Q: Which surface does this nanobody cover on the DUF982 domain-containing protein from Rhizobium sp. BK313?

Target: MTNETIKSKMISKYLGKLGIVLDSTDLAVCQRAFDAILLKWNIARDNEDAEQTAATIIALYQQGIHDEDKLVTLASPHPQRK

Starting nanobody: QVQLVESGGGLVQPGGSLRLSCAASGFTIGDRIMSWVRQAPGEGFEWVSSIVPDGEIVDGDSAKGRFTTSRDDAKNTLYLQMSNLQPEDTGVYYCATLSVMRYQPPQQSWGQGTQVTVSS

Here is the predicted structure of the unmutated complex.
């Protein structure tokens, strides 16, 4: 797998678009949450929904949410009122 | 114009209780992720809790067993009921919202914060 192909699957692709820099520990947590959501919701990586998921995860991380499972819960796509 | 105004902070003795309020205007709080975040002097932000539009509450470690988050949609107000407060809970408590729209970066809005001081 080429370096460009690996980069296109990484949340770091979307950090550049947002102008945000995270250290390697922060990035790893966000990456795991991103991969988990995309897999669970069957979201294609070059999709606008993937971009929104990445941006949402990063925003939640900046609010102090550093737990992978909680990022997955909060950033999942379905805010329907019960 | 999105606005969030926190209130209800103050000075309490250890073991005491407070209820914080966050009055929101310019949007419907039931449509967004709403969060309580706190900052002790000289520290980074510590997430306290969030409530998602469907009403599910997600608590941080500091909230479990002592703090209860709730939302009153009729008053467009977020609440944090804090009990058994200890000195380490001292800090500024912020209400924050997160809005996500396709083709745009997510928008965060934060209130000015309300001070909570726990001291004998």
């Amino acid at each position: 797998m080429t370096n460009e192909t690996i980069k296109s699957k990484m949340i770091s692709k979307y950090l550049g678009k947002l102008g945000i820099v995270l250290d390697s520990t922060d990035l790893a947590v966000c990456q795991r949450a991103f991969d988990a959501i995309l897999l669970k919701w069957n979201i294609a990586r070059d999709n606008e929904d993937a971009e929104q998921t990445a941006a949402t995860i990063i925003a939640l991380y900046q609010q102090g949410i550093h737990d992978e499972d909680k990022l997955v819960t909060l950033a999942s796509p379905h805010p329907q009122r019960k | 114009q999105v606005q969030l105004v926190e209130s209800g902070g103050g000075l309490v003795q250890p073991g005491g209780s407070l209820r914080l309020s966050c009055a929101a205007s310019g949007f419907t709080i039931g449509d967004r992720i709403m969060s309580w975040v706190r900052q002790a002097p000289g520290e980074g932000f510590e997430w306290v809790s969030s409530i998602v539009p469907d009403g599910e509450i997600v608590d941080g470690d500091s909230a479990k067993g002592r703090f209860t988050t709730s939302r009153d949609d009729a008053k467009n107000t977020l609440y944090l009921q804090m009990s058994n407060l200890q000195p380490e809970d001292t800090g500024v408590y912020y209400c924050a919202t997160l809005s996500v729209m396709r083709y745009q970066p997510p928008q965060q809005s934060w209130g000015q914060g309300t001070q909570v001081t726990v001291s004998s």

A: It covers a mostly helical face, from the target's acidic Glu48 and Asp49, past Gln52 and Gln63, to Lys70, taking in nonpolar Ala55, Ala59, Leu60, Ile65 and Leu74. Numbering runs sequentially along each chain, with no antibody scheme. However plausible, the structures and binding effects here are computed, not measured.

Q: With the starting design as the baseline, what does Val52Tyr/Arg102Lys/Tyr103Arg do?

A: It is predicted to bind worse. In the baseline, CDR2's Val52 rests on target Leu74, while in CDR3 Arg102 forms a salt bridge with target Asp49 and Tyr103 lies against target Glu48. The variant has no reliable placement, so its contacts are unknown and no single swap can be blamed.

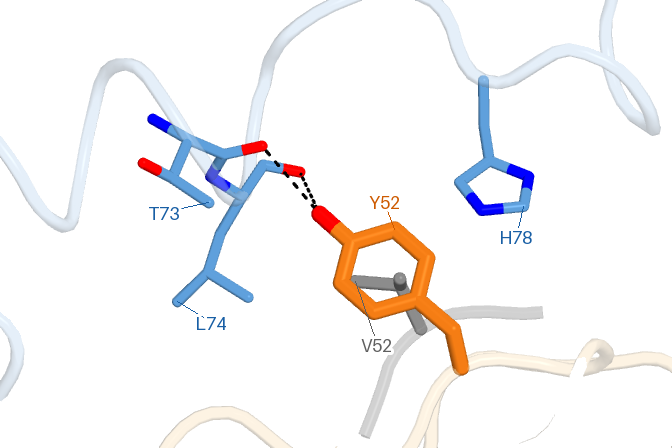
Val52Tyr beside target Thr73, Leu74 and His78, with the old side chain gray, the new one orange and target residues blue. Here and below, any dashes link polar atoms that lie close in one sampled model; only those that persist from model to model count as bonds in the text.

Q: What about Ser50Phe, in CDR2?

A: Computed binding goes down sharply. The small serine sits against target Leu74, and with phenylalanine no convincing complex emerges. Although leucine usually welcomes a hydrophobic neighbour, there is probably no room for a ring here.

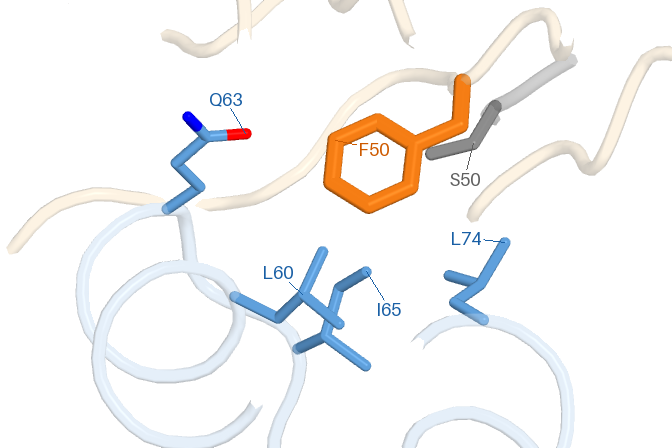
Ser50Phe among target Leu60, Gln63, Ile65 and Leu74.

Q: And Leu98Arg/Tyr103Ala/Pro106Lys, all in CDR3?

A: This step is predicted to be very damaging. Leu98 originally covers target Ala59 and Leu60, Tyr103 meets target Glu48, and Pro106 touches target Ala55. The variant's position is uncertain, but putting long, charged side chains on nonpolar surface is a plausible cost.

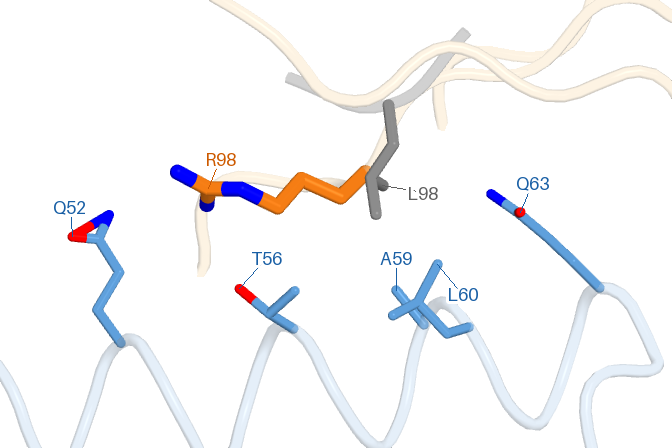
Leu98Arg with target Gln52, Thr56, Ala59, Leu60 and Gln63.

Q: How does Ser35Thr/Arg102Pro/Tyr103Asp fare?

A: It is predicted to be tolerated, with no clear gain, so the baseline stays. In CDR1, Thr35 hydrogen-bonds to target Gln63, which serine only grazes. Pro102 trades the salt bridge for contact with target Glu48, Asp103 has no steady partner, and Val100 leaves target Thr56. Gains and losses may cancel.

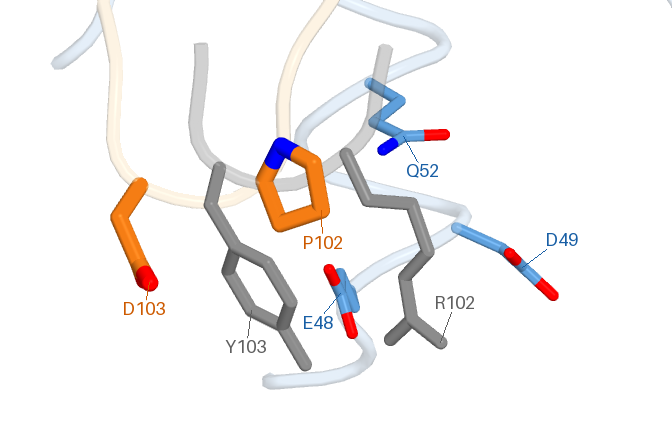
Arg102Pro/Tyr103Asp near target Glu48, Asp49 and Gln52.

Q: What comes of Gly30Arg/Ser50Asp/Glu56Asp?

A: It is predicted to destabilize the complex greatly. Beforehand, CDR1's Gly30 has no lasting contact and CDR2's Glu56 only brushes target Thr73. That makes Ser50Asp the likeliest culprit, since burying a charge against target Leu74 would be costly, though there is no dependable structure to confirm it.

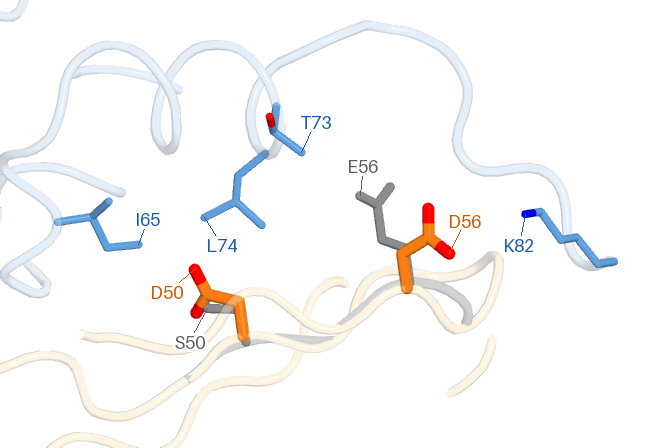
Ser50Asp/Glu56Asp laid onto the baseline's pose, with target Ile65, Thr73, Leu74 and Lys82.

Q: What does Ile33Phe/Ser35Gly/Gln104Ile do?

A: The variant is predicted to bind far worse. In the baseline, CDR1's Ile33 fits against target Leu60 and Leu74, Ser35 skims target Gln63, and CDR3's Gln104 makes a backbone hydrogen bond to target Gln52. A ring might crowd the leucines and glycine might loosen the nanobody, but the new arrangement is unresolved.

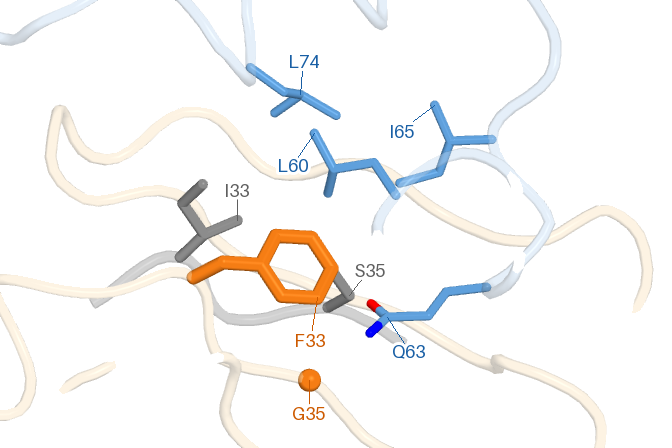
Ile33Phe/Ser35Gly facing target Leu60, Gln63, Ile65 and Leu74.

Q: And Tyr103Gly alone?

A: Computed binding is about unchanged, and the swap is not kept. Tyrosine leans on target Glu48, whereas glycine reaches it through a backbone hydrogen bond. The ring therefore appears dispensable.

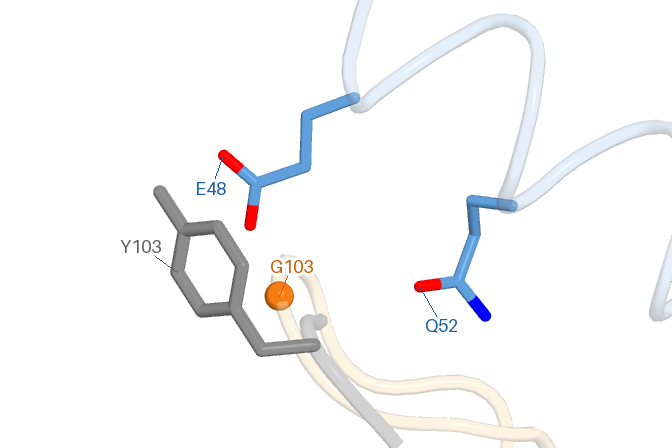
Tyr103Gly next to target Glu48 and Gln52.

Q: What happens with Val58Lys, in CDR2?

A: Computed binding drops steeply. Valine nestles against target Lys70 and Leu74, and the lysine variant cannot be placed with confidence. The swap probably sacrifices a compact hydrophobic contact while bringing positive charges together.

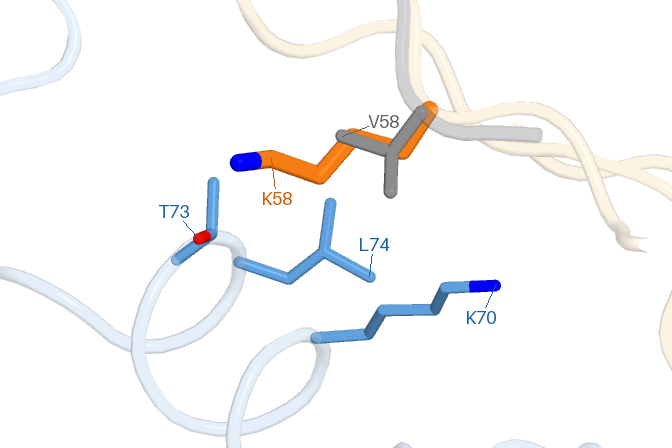
Val58Lys laid onto the baseline's pose, with target Lys70, Thr73 and Leu74.

Q: How about Asp54Tyr/Glu56Asp/Asp59Asn, also in CDR2?

A: It is predicted to bind about as well, leaving the baseline in place. Asp54 hardly reaches target Arg81, whereas Tyr54 lies against target His78, Pro79 and Arg81 and hydrogen-bonds to that proline's backbone. However, Asp56 loses the faint touch on target Thr73, and Asn59 lacks the backbone hydrogen bond to target Lys70, perhaps offsetting the gain.

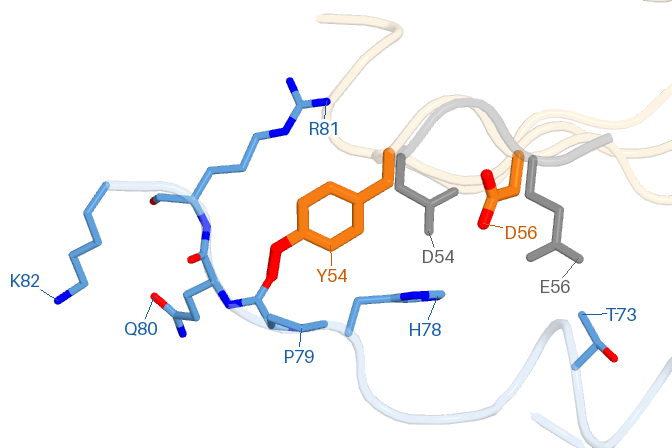
Asp54Tyr/Glu56Asp with target Thr73 and the stretch from His78 to Lys82.

Q: What is the effect of Met101Asn?

A: It is predicted to be roughly neutral and is not carried forward. In CDR3, Met101 makes a backbone hydrogen bond to target Gln52, which Asn101 only grazes. The nanobody's Val100 also slips off that glutamine, and Tyr103 off target Glu48. The contacts do not explain why these losses matter so little.

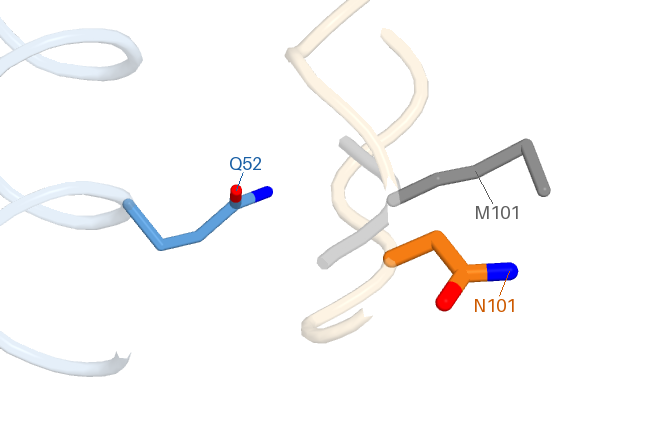
Met101Asn beside target Gln52.

Q: What does Ser99Asn/Val100Ile/Pro106Val do in CDR3?

A: It is predicted to bind better and becomes the baseline. Position 99 has no steady contact either way. Val100 rests on target Gln52 and Thr56, while Ile100 instead makes a backbone hydrogen bond to that glutamine. Val106 keeps proline's contact with target Ala55 and also reaches Gln52. The loop may fit better around the glutamine, but the credit cannot be divided.

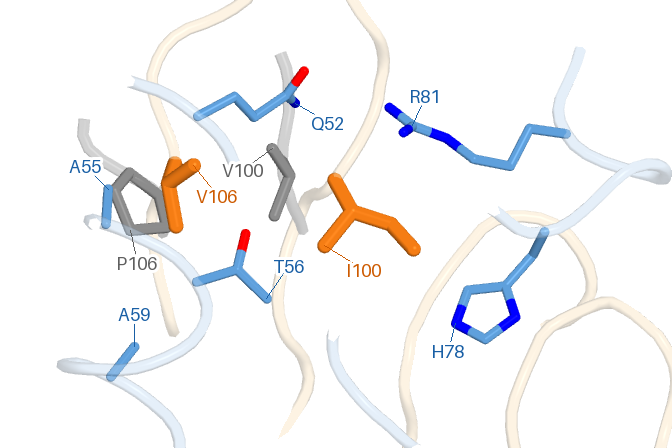
Val100Ile/Pro106Val near target Gln52, Ala55, Thr56 and Ala59.

Q: From there, what about Val52Thr/Ile100Val/Val106Pro?

A: It is predicted to be strongly damaging. Back as valine, position 100 touches target Gln52 without the hydrogen bond, and Pro106 meets only target Ala55. Thr52 keeps valine's contacts with target Leu74 and His78 but brings a hydroxyl to them. Either the reversions or the added polarity could contribute, and Ile33's added contact with target Leu74 does not compensate.

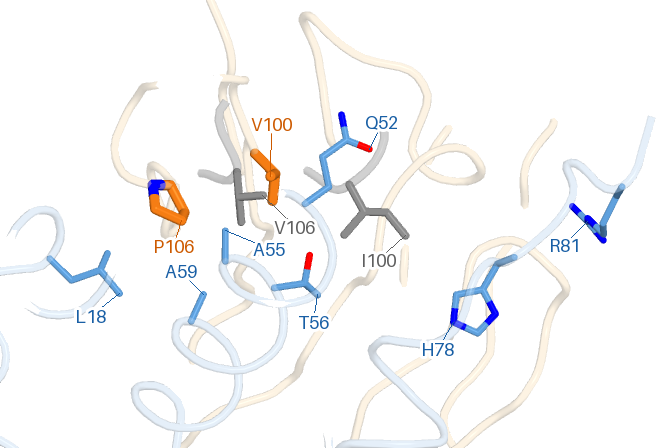
Ile100Val/Val106Pro near target Gln52, Ala55, Thr56 and Ala59.

Q: And Leu98Ile?

A: Computed binding goes up, and the swap joins the baseline. Leucine contacts target Thr56, Ala59 and Leu60, while isoleucine keeps just Ala59 and Leu60, so contacts alone do not explain the gain. Branching nearer the backbone may steady CDR3 while preserving its hydrophobic fit.

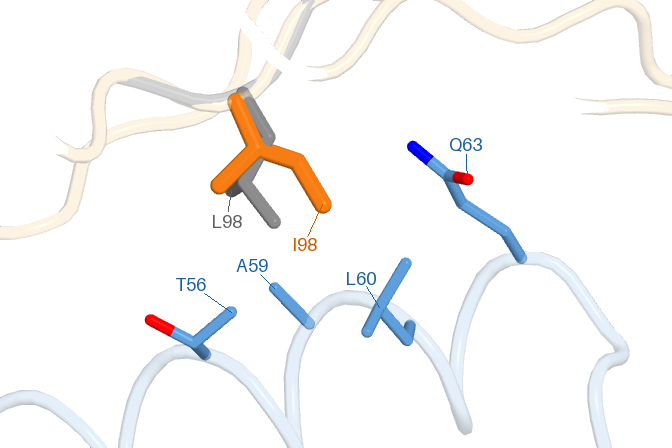
Leu98Ile with target Thr56, Ala59, Leu60 and Gln63.

Q: What does Ser35Leu do?

A: It is predicted to destabilize the complex severely. In this baseline Ser35 hydrogen-bonds to target Gln63. Leucine can only press against that glutamine, and framework Val37 loses touch with it. Despite contacts gained with target Glu48, Lys70 and Thr73, the site seems to prefer a small hydroxyl side chain, consistent with the threonine tolerated earlier.

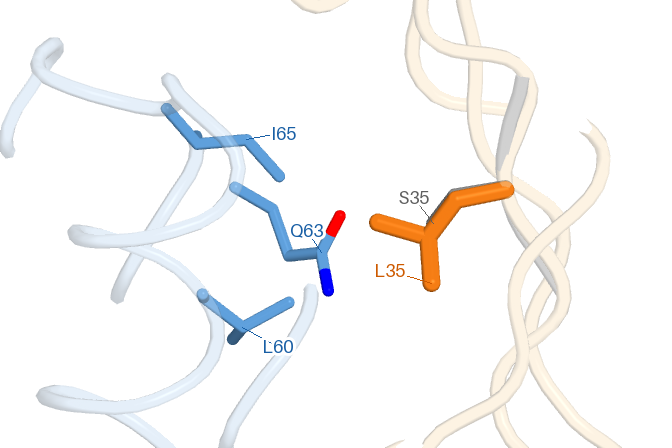
Ser35Leu among target Leu60, Gln63 and Ile65.

Q: How does Ser35Asn/Val58Asp/Arg102His fare?

A: It is predicted to bind much worse. The swaps replace the serine bonded to target Gln63, the valine on target Lys70 and Leu74, and the arginine paired with target Asp49. No trustworthy arrangement results. Aspartate might attract the lysine but would suit the leucine poorly, though its effect is not isolated.

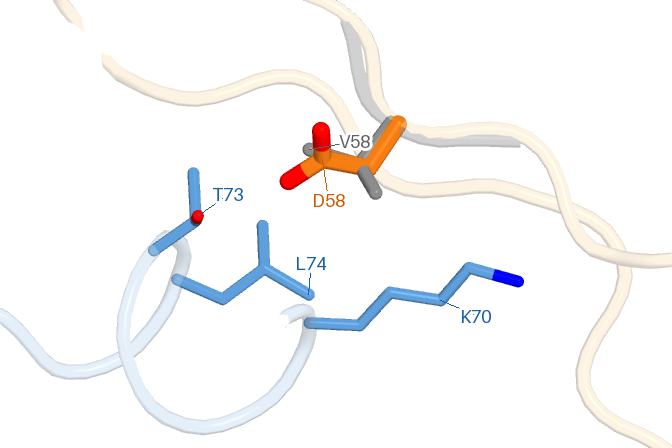
Val58Asp laid onto the baseline's pose, with target Lys70, Thr73 and Leu74.

Q: What about Ala96Gly/Arg102Asn/Tyr103Arg, in CDR3?

A: Computed binding goes down. Gly96 loses alanine's slight contact with target Gln63, and Asn102 gives up the salt bridge to target Asp49. Arg103 forms one with target Glu48, which tyrosine now only brushes. Other contacts appear at target Lys70 and Thr73, but Val37 leaves target Gln63 and Met101 loses its bond to target Gln52. The gains apparently fall short of the losses.

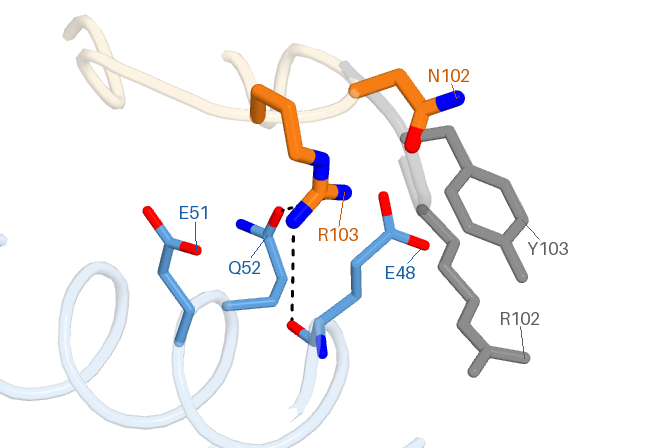
Arg102Asn/Tyr103Arg with target Glu48, Glu51 and Gln52, the baseline laid onto the new pose.

Q: And Asp31Pro/Ser50Gly/Ile100Leu?

A: This step is predicted to be damaging. CDR1's Pro31 reaches target Gln80, where aspartate has no steady contact, and Leu100 keeps the backbone bond to target Gln52 while adding target Thr56. Gly50 loses serine's contact with target Leu74, although the nanobody's Ile33 and Trp47 gain contact there. Removing serine may leave a gap, but the cause is uncertain.

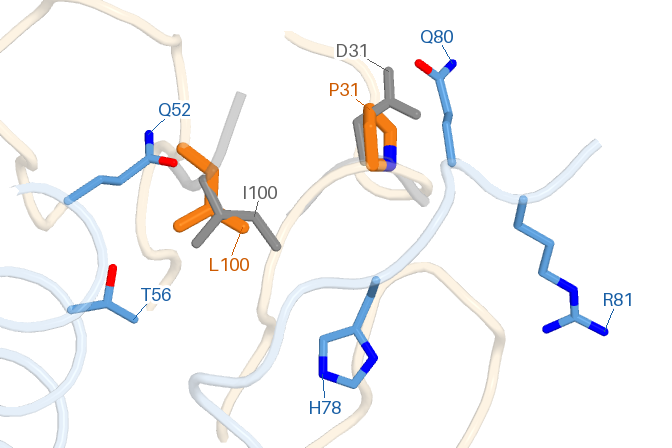
Asp31Pro/Ile100Leu near target Gln52, Thr56, His78, Gln80 and Arg81.

Q: Which design comes out best overall?

A: The one carrying Leu98Ile/Ser99Asn/Val100Ile/Pro106Val. It is predicted to bind far better than the start, with moderate confidence in the modelled interface.

Final nanobody: QVQLVESGGGLVQPGGSLRLSCAASGFTIGDRIMSWVRQAPGEGFEWVSSIVPDGEIVDGDSAKGRFTTSRDDAKNTLYLQMSNLQPEDTGVYYCATINIMRYQPVQQSWGQGTQVTVSS

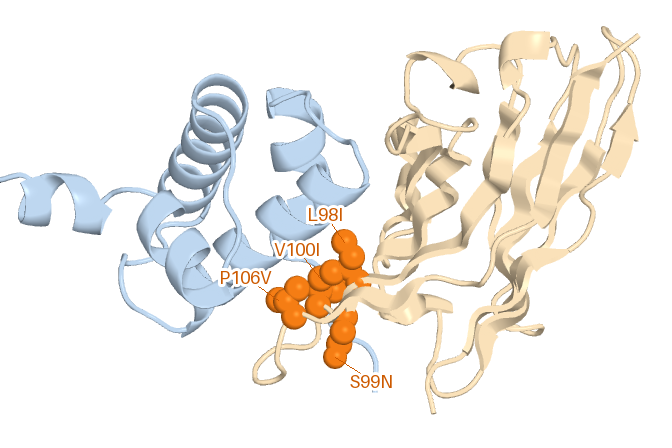
The whole final complex, with the target pale blue, the nanobody pale orange and side chains that differ from the start as orange spheres.

Q: What does this target want from a binder?

A: The predictions favor branched hydrophobic side chains in CDR3: Ile98 on target Ala59 and Leu60, and Ile100 and Val106 (introduced together with Asn99), with backbone hydrogen bonds from positions 100 and 101 to target Gln52. They favor a small hydroxyl at position 35 for target Gln63, which the nanobody's Val37, Gln108 and Trp110 also contact. Around target Leu74 they favor compact Ser50, Val52 and Val58, with Trp47 covering target Ile65 nearby.

Nanobody positions 101 to 103 look more forgiving, and even Arg102's salt bridge can be traded in one combination. The changes to avoid are bulk at 35 or 50, lysine at 58, and probably any charge facing the target's leucines.